Editing an antibody against a Legionella CxxH/CxxC protein

The target, a CxxH/CxxC protein from Legionella: MGLYDSLLVHCKCGNEIELQSEAGNCAMYLYNIEECPLEILIDLEKEEHYCDRCNKGFFIKVQHSAHLLWN

The starting antibody Fv: VH: QVQLVESGGGVVQPGRSLRLSCAASGFTFSDYNMHWVRQAPGKGLEWVAIIFSDGSNKYYADSVKGRFTISRDNSKNTLHLQMNSLRAEDTAIYYCAREGHDSRRGYVKMAMGVWGQGTTVTVSS VL: QSVLTQPPSVSEAPRQRVTISCSGSSSKLEYMRINWYQQFPGKAPKLLIYYNKKRPSGVSDRFSGSKSGTSASLAISGLQSEDEAYYYCAAADGREGFVVFGGGTKLTVL

This is the structural model for those sequences.
């Protein structure tokens, strides 16, 4: 296919970091973390990432919750 | 020396067919997705179609879907557009375009970095 | 289908800075990538900016792109008479529509 989607994150050093994933629609979309589909975030959560300017490491952590609603 | 040269334009009546060709040179044609883009007289650019580098995936603008067929022959370094059931609104200059650009950063998807000079299609009664 | 709106024309004096806007009503534009093309009269378009703000090799750093929300802009600093042309934005959507061009903006250098 060759197409992907991306998450754009900002390092404290000022660098913009583009993380690519094929887990989403693969439409060449570029998301901020607030708008990024869950399937992309879960795919990117699997590994540590690094800023290609200052080499600081980071992870994406996906948090969710669920509730049982009893009658 | 990267070059795209379109041919096959002309004047045709509505309802007729025309086949455009684009000859590519100066690069490895089979590595690149290719596009057709048209421009009606005095108007802006309109994307028409894409074909992926191996010829497997093809997509069309709604305005031409079902009437136009994009194809490629990687052994001859040629791109084609078969235009059937032509309409007056298909009158335009048709450009052949290569995805990506001459850049040290490599291949850039869905950005057209090399263009031909176009071939003119006129559809009139 | 998404529509990209550009002003039909802009003008500015030499050596000044001009901006050309590109906006649309679809919320999808917030995450679509925007490319910019320059077209001189009678000539084929040329890729000027890709992926919102990146410049291909050979494009002057007087040209810059930016994007905020559903609006994108092309800026040209140090304006020269050679910059008179039509400028088109385009949005990429590999899910549907693939490439959508704006209506184009004619730049006049006074």
């Amino acid at each position: 296919m060759g197409l992907y989607d991306s998450l754009l994150v900002h390092c404290k050093c000022g660098n913009e970091i583009e993380l690519q994933s094929e887990a989403g629609n693969c439409a060449m979309y570029l998301y901020n973390i607030e708008e990024c589909p869950l399937e992309i975030l879960i795919d990117l959560e699997k590994e540590e990432h690094y800023c290609d300017r200052c080499n600081k490491g980071f992870f994406i952590k996906v948090q969710h919750s669920a509730h049982l609603l009893w009658n | 020396q990267v070059q795209l040269v379109e041919s096959g334009g002309g004047v045709v009546q509505p309802g007729r067919s025309l086949r455009l060709s684009c000859a590519a040179s100066g690069f490895t044609f089979s590595d690149y997705n290719m596009h057709w883009v048209r421009q009606a007289p005095g108007k802006g650019l309109e994307w028409v179609a894409i074909i992926f580098s191996d010829g497997s995936n093809k997509y069309y603008a709604d305005s031409v879907k079902g009437r136009f067929t994009i194809s490629r022959d990687n052994s001859k370094n040629t791109l084609h557009l078969q235009m059937n059931s032509l309409r007056a609104e298909d009158t335009a200059i048709y450009y052949c375009a290569r995805e990506g650009h001459d850049s040290r950063r490599g291949y850039v998807k869905m950005a057209m970095g090399v263009w031909g000079q176009g071939t003119t299609v006129t559809v009139s009664s | 289908q998404s529509v990209l709106t550009q002003p039909p024309s802009v003008s500015e004096a030499p050596r000044q800075r001009v901006t050309i806007s590109c906006s649309g009503s679809s919320s999808k534009l917030e995450y679509m990538r925007i490319n910019w093309y320059q077209q001189f009269p009678g000539k084929a378009p040329k890729l000027l900016i890709y992926y919102n703000k990146k410049r291909p090799s050979g494009v002057s750093d007087r040209f810059s792109g930016s994007k905020s929300g559903t609006s994108a802009s092309l800026a040209i600093s140090g304006l020269q008479s050679e910059d008179e042309a039509y400028y088109y934005c385009a949005a990429a959507d590999g899910r549907e529509g693939f490439v959508v061009f704006g209506g184009g903006t004619k730049l006049t250098v006074l």

The site is mostly loop: target M1 to Y4 at the N-terminus, and N25 to Y31. Strands contribute target S6, E16 and E18, and a helix adds E35. The antibody's heavy-chain CDR loops face the N-terminus and target M28, while its light-chain loops cover the N25 to Y31 stretch and the glutamates. Numbering runs sequentially along each chain.

All structures and binding effects here are computed predictions, not experimental findings. Each design is built on, and compared with, the best one so far, called the reference.

Problem: What happens with heavy-chain M110L in CDR-H3 and light-chain E30R in CDR-L1?

Solution: Predicted affinity increases, and both edits enter the reference. Light-chain E30 sits near target E35, a like charge, and arginine turns that repulsion into a salt bridge. Heavy-chain L110 keeps methionine's contact with target M28 and, in this model, also reaches L3. Both changes look favorable, though their contributions cannot be separated.

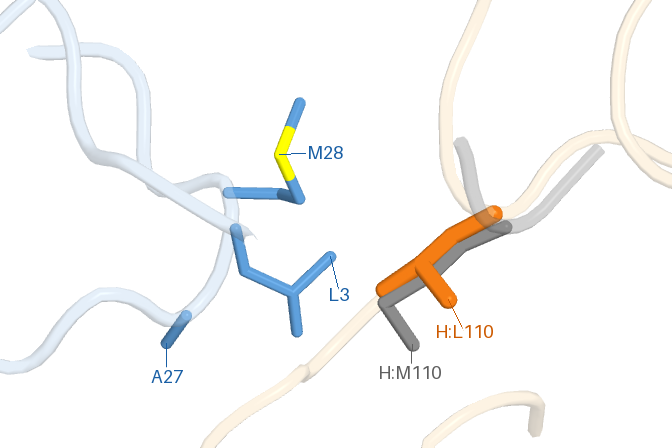
Heavy-chain M110L beside target L3, A27 and M28, with the old side chain in gray, the new one in orange and target residues in blue. Each close-up shows one of several predicted models, with close polar atoms joined by dashes; the discussion ignores those that don't recur across predictions.

Problem: What does light-chain Y51F do in CDR-L2?

Solution: Predicted affinity is about the same, so the reference stands. The tyrosine only grazes target Y4 and M28. Without the hydroxyl, the ring rests against M28, but that closer contact brings no clear benefit here.

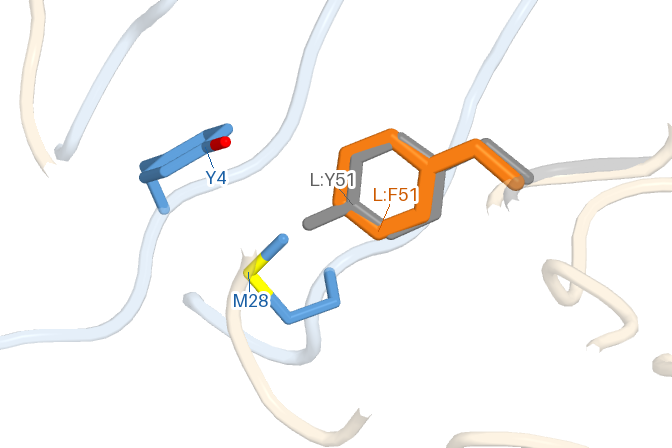
Light-chain Y51F with target Y4 and M28.

Problem: How does light-chain M32L in CDR-L1 fare?

Solution: The design is expected to bind about as well as the reference, and the edit is not kept. Methionine and leucine both lie against target Y29, suggesting that either hydrophobic side chain can cover this ring.

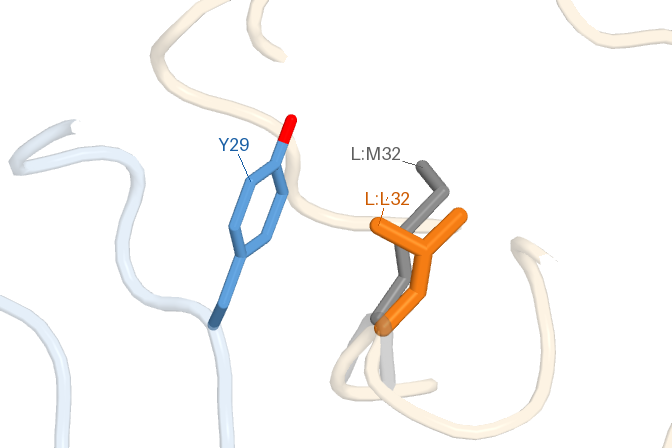
Light-chain M32L with target Y29.

Problem: What comes of heavy-chain N33S in CDR-H1 with heavy-chain S53T in CDR-H2?

Solution: This design is expected to be a stronger binder and becomes the reference. Neither position touches the target consistently, before or after, so direct contacts do not explain the gain. Nearby heavy-chain N57 now meets target M1, which may reflect a small adjustment of the loops.

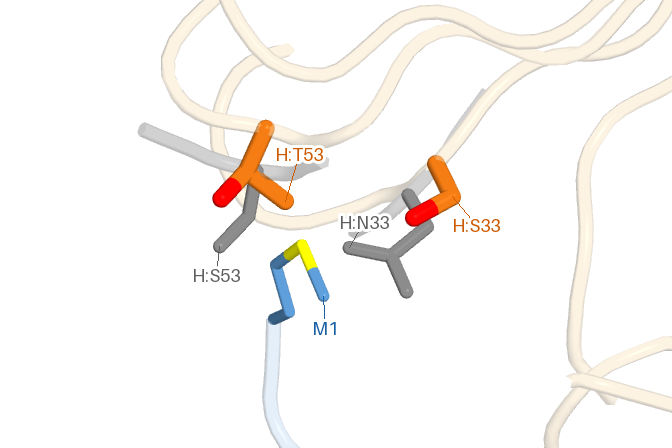
Heavy-chain N33S and S53T with target M1.

Problem: What about heavy-chain F52R in CDR-H2 with light-chain K54R in CDR-L2?

Solution: Predicted affinity decreases sharply, and the reference stays. Heavy-chain F52 covers target M1 and L3, whereas arginine finds no lasting contact, and heavy-chain N57 also leaves M1. Light-chain 54 goes from brushing target E18 to a salt bridge with E16. That new charge pair probably cannot make up for uncovering the greasy N-terminus.

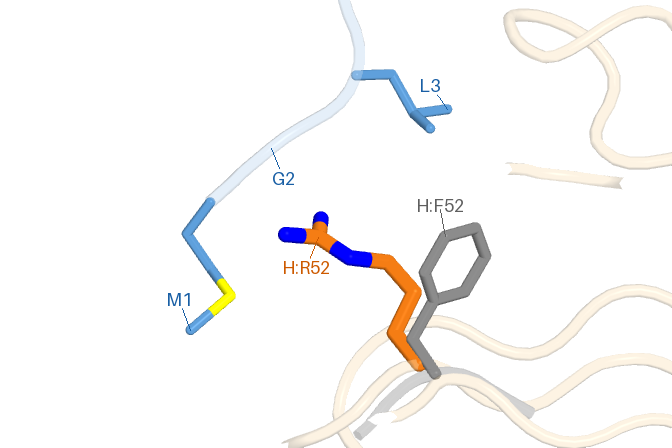
Heavy-chain F52R with target M1, G2 and L3.

Problem: How do heavy-chain L110M and light-chain Y51K work together?

Solution: The result is expected to be a much weaker binder, so neither is kept. Heavy-chain 110 contacts target M28 either way. Light-chain K51 trades tyrosine's faint touch on target Y4 and M28 for a salt bridge with E18 and contact with L30. Meanwhile heavy-chain N57 and K109 lose target M1 and L3 respectively, and light-chain R95 loses its hydrogen bond to target N25. The new bridge may come at the expense of the wider fit.

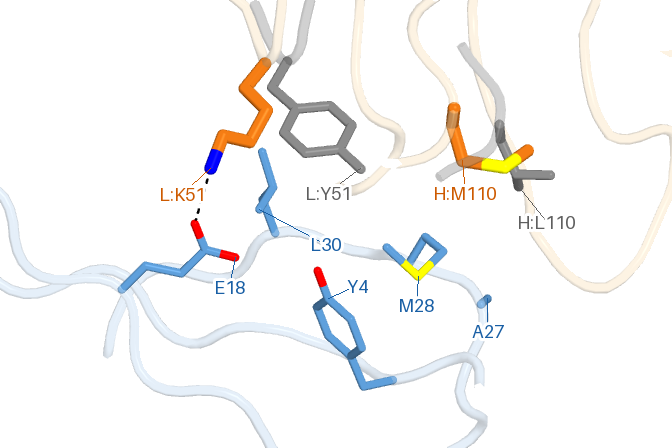
Light-chain Y51K and heavy-chain L110M with target Y4, E18, M28 and L30.

Problem: What does light-chain Y51F do on the current reference, which carries heavy-chain N33S and S53T?

Solution: Predicted affinity increases, and F51 is carried forward. As before, a marginal contact with target Y4 and M28 becomes a firmer one with M28, whose nonpolar side chain suits a plain phenyl ring. The contacts do not show why the edit helps only now. The heavy-chain background may matter, or the predictions may simply vary.

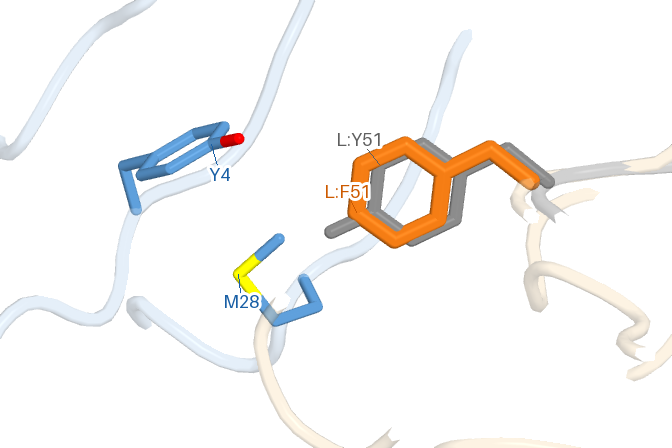
Light-chain Y51F with target Y4 and M28.

Problem: What follows from light-chain F51L and K53R, both in CDR-L2?

Solution: A large decrease in predicted affinity leaves the reference unchanged. Leucine gives up target M28 and lies against E18 and L30 instead. Arginine preserves lysine's salt bridge to target E16 and adds close contact with it. Elsewhere, light-chain D93 loses its hydrogen bond to target Y29, and light-chain R33 loses target L30. The missing ring is a plausible cause, though it is not tested alone.

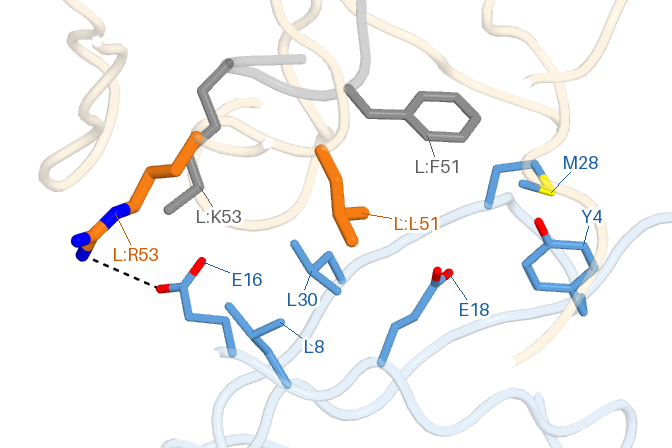
Light-chain F51L and K53R with target E16, E18, M28 and L30.

Problem: What is the effect of heavy-chain F52K with light-chain Y31H in CDR-L1?

Solution: The design is expected to be a far weaker binder and is set aside. Lysine only skims target M1 and L3, and heavy-chain N57 loses M1. Histidine keeps tyrosine's contacts with target Y29 and Y31 and the backbone hydrogen bond to L30, and adds E35. Since those contacts survive, suspicion falls mainly on the charge placed against the hydrophobic N-terminus.

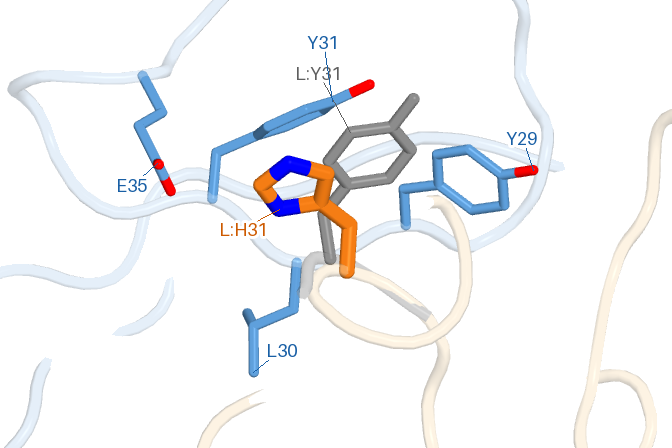
Light-chain Y31H with target Y29, L30, Y31 and E35.

Problem: Where do heavy-chain F52L and light-chain R30E lead?

Solution: Predicted affinity falls steeply, and the reference holds. Leucine is hydrophobic but makes no stable contact with target M1 or L3, perhaps because it lacks the ring's reach. Glutamate replaces the salt bridge to target E35 with the original like-charge pairing. Either change could account for the drop.

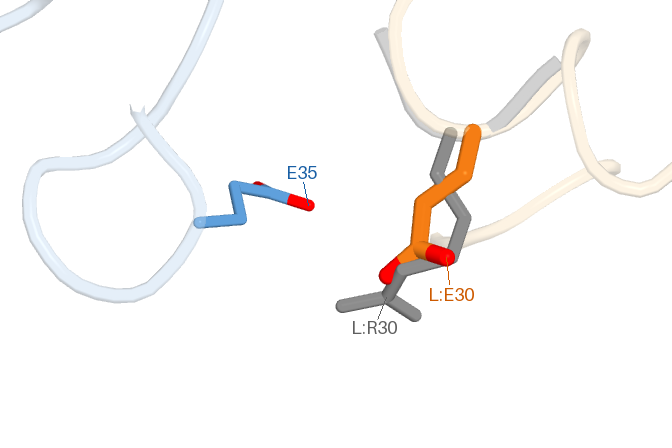
Light-chain R30E with target E35.

Problem: How does the antibody respond to heavy-chain Y59N in CDR-H2 and heavy-chain L110F?

Solution: It is expected to be a much weaker binder, and both edits are dropped. The short asparagine loses tyrosine's contact with target M1. Heavy-chain F110 touches target L3 as well as M28, but light-chain R33 and F51 no longer lie against M28. The bulkier ring may crowd its neighbors away from that methionine.

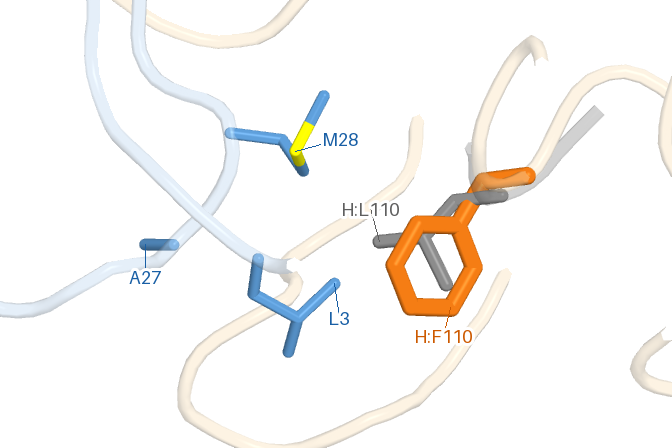
Heavy-chain L110F with target L3, A27 and M28.

Problem: What happens with light-chain R33K alone, in CDR-L1?

Solution: Predicted affinity decreases greatly, so arginine stays. Lysine retains the salt bridge to target E18 and the contact with L30. It loses the hydrogen bonds to target S6 and the M28 backbone, along with the packing against M28. This single edit suggests that charge is not enough: arginine's broad guanidinium group can serve several partners at once.

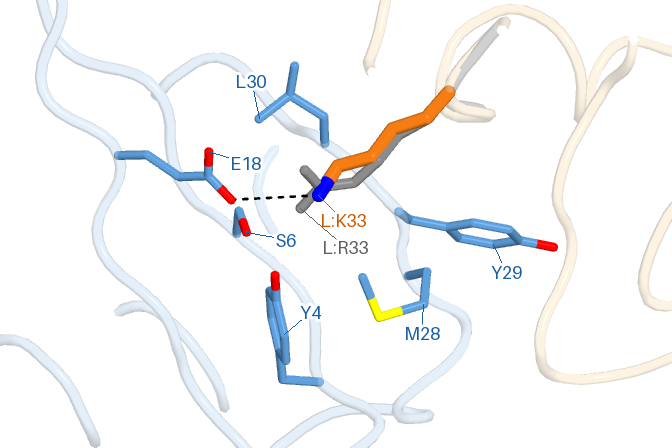
Light-chain R33K with target S6, E18, M28 and L30.

Problem: What about light-chain Y31R with light-chain D93E in CDR-L3?

Solution: This is expected to be a far weaker binder and is not adopted. The model cannot place it reliably on the target, so its contacts are unknown. In the reference, light-chain Y31 lies against target Y29 and Y31, while light-chain D93 hydrogen-bonds to target Y29. Removing a ring and lengthening the acid may together upset the fit around that tyrosine.

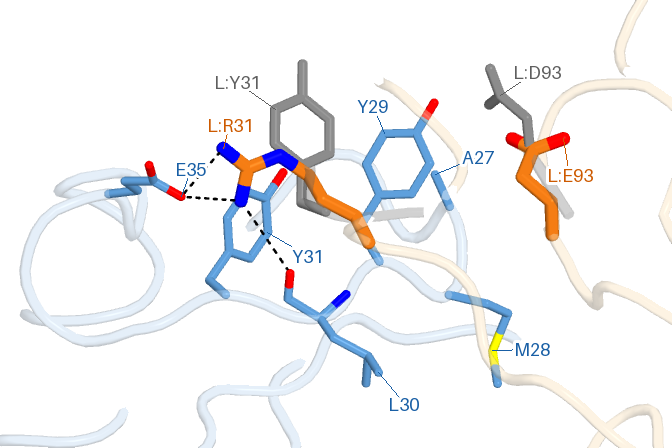
Light-chain Y31R and D93E with target Y29, L30 and Y31.

Problem: What results from heavy-chain Y59W and light-chain F51M?

Solution: Predicted affinity is much lower, and the reference is retained. Tryptophan fails to hold tyrosine's contact with target M1, so being aromatic seems insufficient at heavy-chain 59. Methionine, like leucine earlier, leaves target M28 for E18 and L30, and light-chain R33 again loses target L30. Each edit removes a hydrophobic contact, so both may contribute.

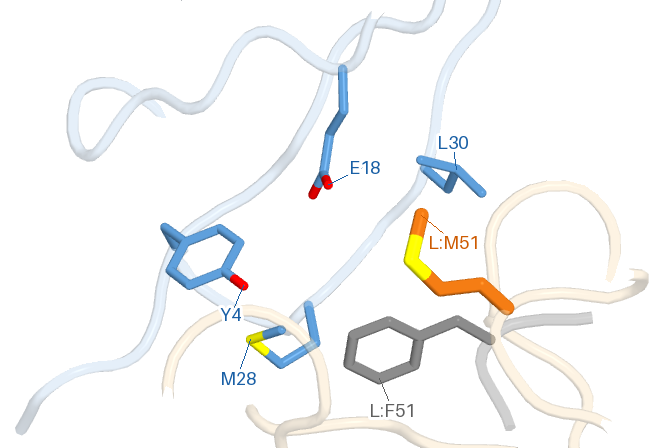
Light-chain F51M with target E18, M28 and L30.

Problem: How do heavy-chain F52W and light-chain R30I fare?

Solution: The pair is expected to give a much weaker binder and is discarded. Tryptophan keeps target M1 and L3 and adds G2, although heavy-chain N57 loses M1. Isoleucine hardly reaches target E35 and cannot form a salt bridge. The lost charge pair is a likely cost, but the larger ring may also fit poorly.

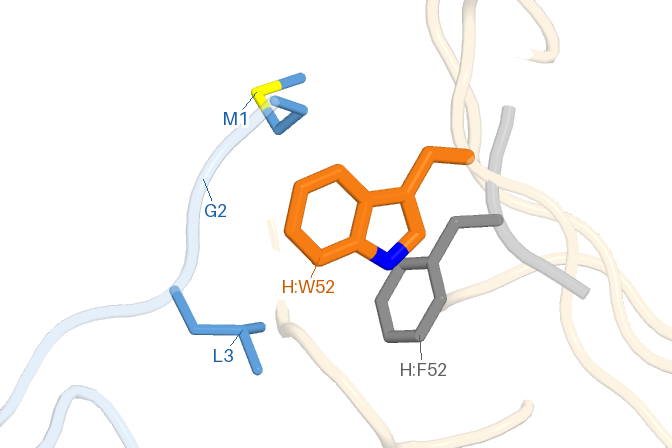
Heavy-chain F52W with target M1, G2 and L3.

Problem: What does heavy-chain F52L do alongside light-chain F51R?

Solution: Predicted affinity decreases by a wide margin, and neither edit is kept. Leucine loses target L3 and only brushes M1. Arginine abandons target M28, forms salt bridges with E16 and E18, and touches L30, which light-chain R33 loses. The added charge pairs apparently do not replace what the two rings provide.

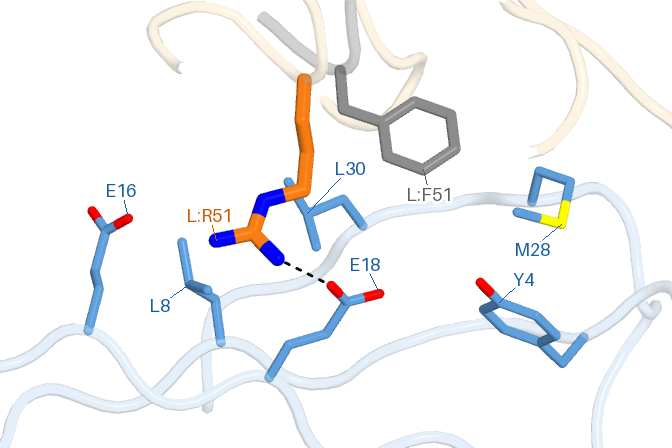
Light-chain F51R with target E16, E18, M28 and L30.

Problem: What is the outcome of heavy-chain F52Y with heavy-chain K109S in CDR-H3?

Solution: The design is expected to be a far weaker binder, leaving the reference in place. Tyrosine keeps target M1 and L3. Lysine stretches along target G2, L3 and M28 and hydrogen-bonds to the M1 backbone. Serine bonds to the G2 backbone instead and packs only against M28. The shortened side chain is the more visible loss, though tyrosine's hydroxyl could also matter.

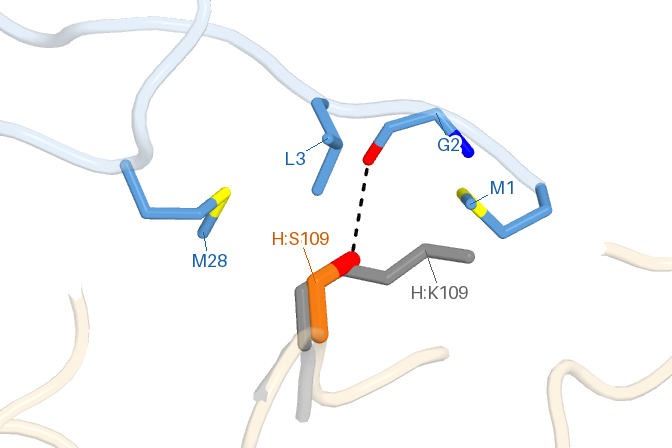
Heavy-chain K109S with target M1, G2, L3 and M28.

The best design carries heavy-chain N33S, S53T and M110L with light-chain E30R and Y51F. It is expected to be a much stronger binder than the start, and its interface is modelled with confidence.

Its sequence: VH: QVQLVESGGGVVQPGRSLRLSCAASGFTFSDYSMHWVRQAPGKGLEWVAIIFTDGSNKYYADSVKGRFTISRDNSKNTLHLQMNSLRAEDTAIYYCAREGHDSRRGYVKLAMGVWGQGTTVTVSS VL: QSVLTQPPSVSEAPRQRVTISCSGSSSKLRYMRINWYQQFPGKAPKLLIYFNKKRPSGVSDRFSGSKSGTSASLAISGLQSEDEAYYYCAAADGREGFVVFGGGTKLTVL

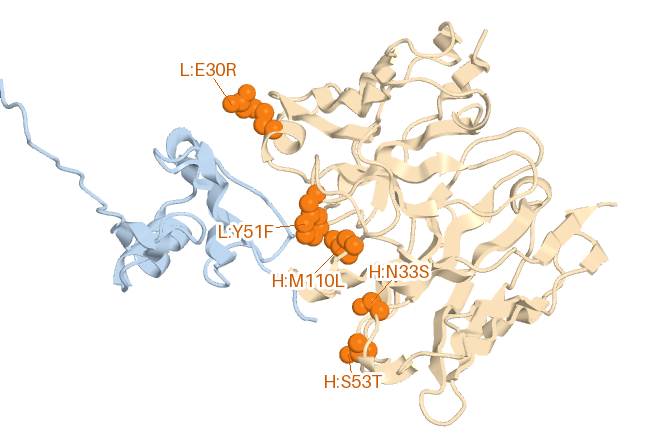
The final complex, with the target in pale blue, the antibody in pale orange and side chains that differ from the start as orange spheres.

For this target, the predictions favor close cover of the hydrophobic residues. Heavy-chain F52 lies over target M1 and L3, supported at M1 by heavy-chain N57 and Y59, while the long heavy-chain K109 runs along the N-terminus. Target M28 is best served by leucine at heavy-chain 110 and phenylalanine at light-chain 51. Around target Y29, the favored set is light-chain Y31, D93 and either methionine or leucine at 32. Light-chain G94 and R95 add hydrogen bonds to target A27 and N25.

The predictions also favor positive charges facing the glutamates: light-chain R30 for target E35, K53 for target E16, and R33 for target E18. Light-chain R33 has the clearest support, since even lysine there lowers predicted affinity sharply.

They disfavor an acid beside target E35, trading rings for extra salt bridges, extra bulk at heavy-chain 110 and a short side chain at heavy-chain 109. These warnings come from paired edits, so they are less certain for any one position.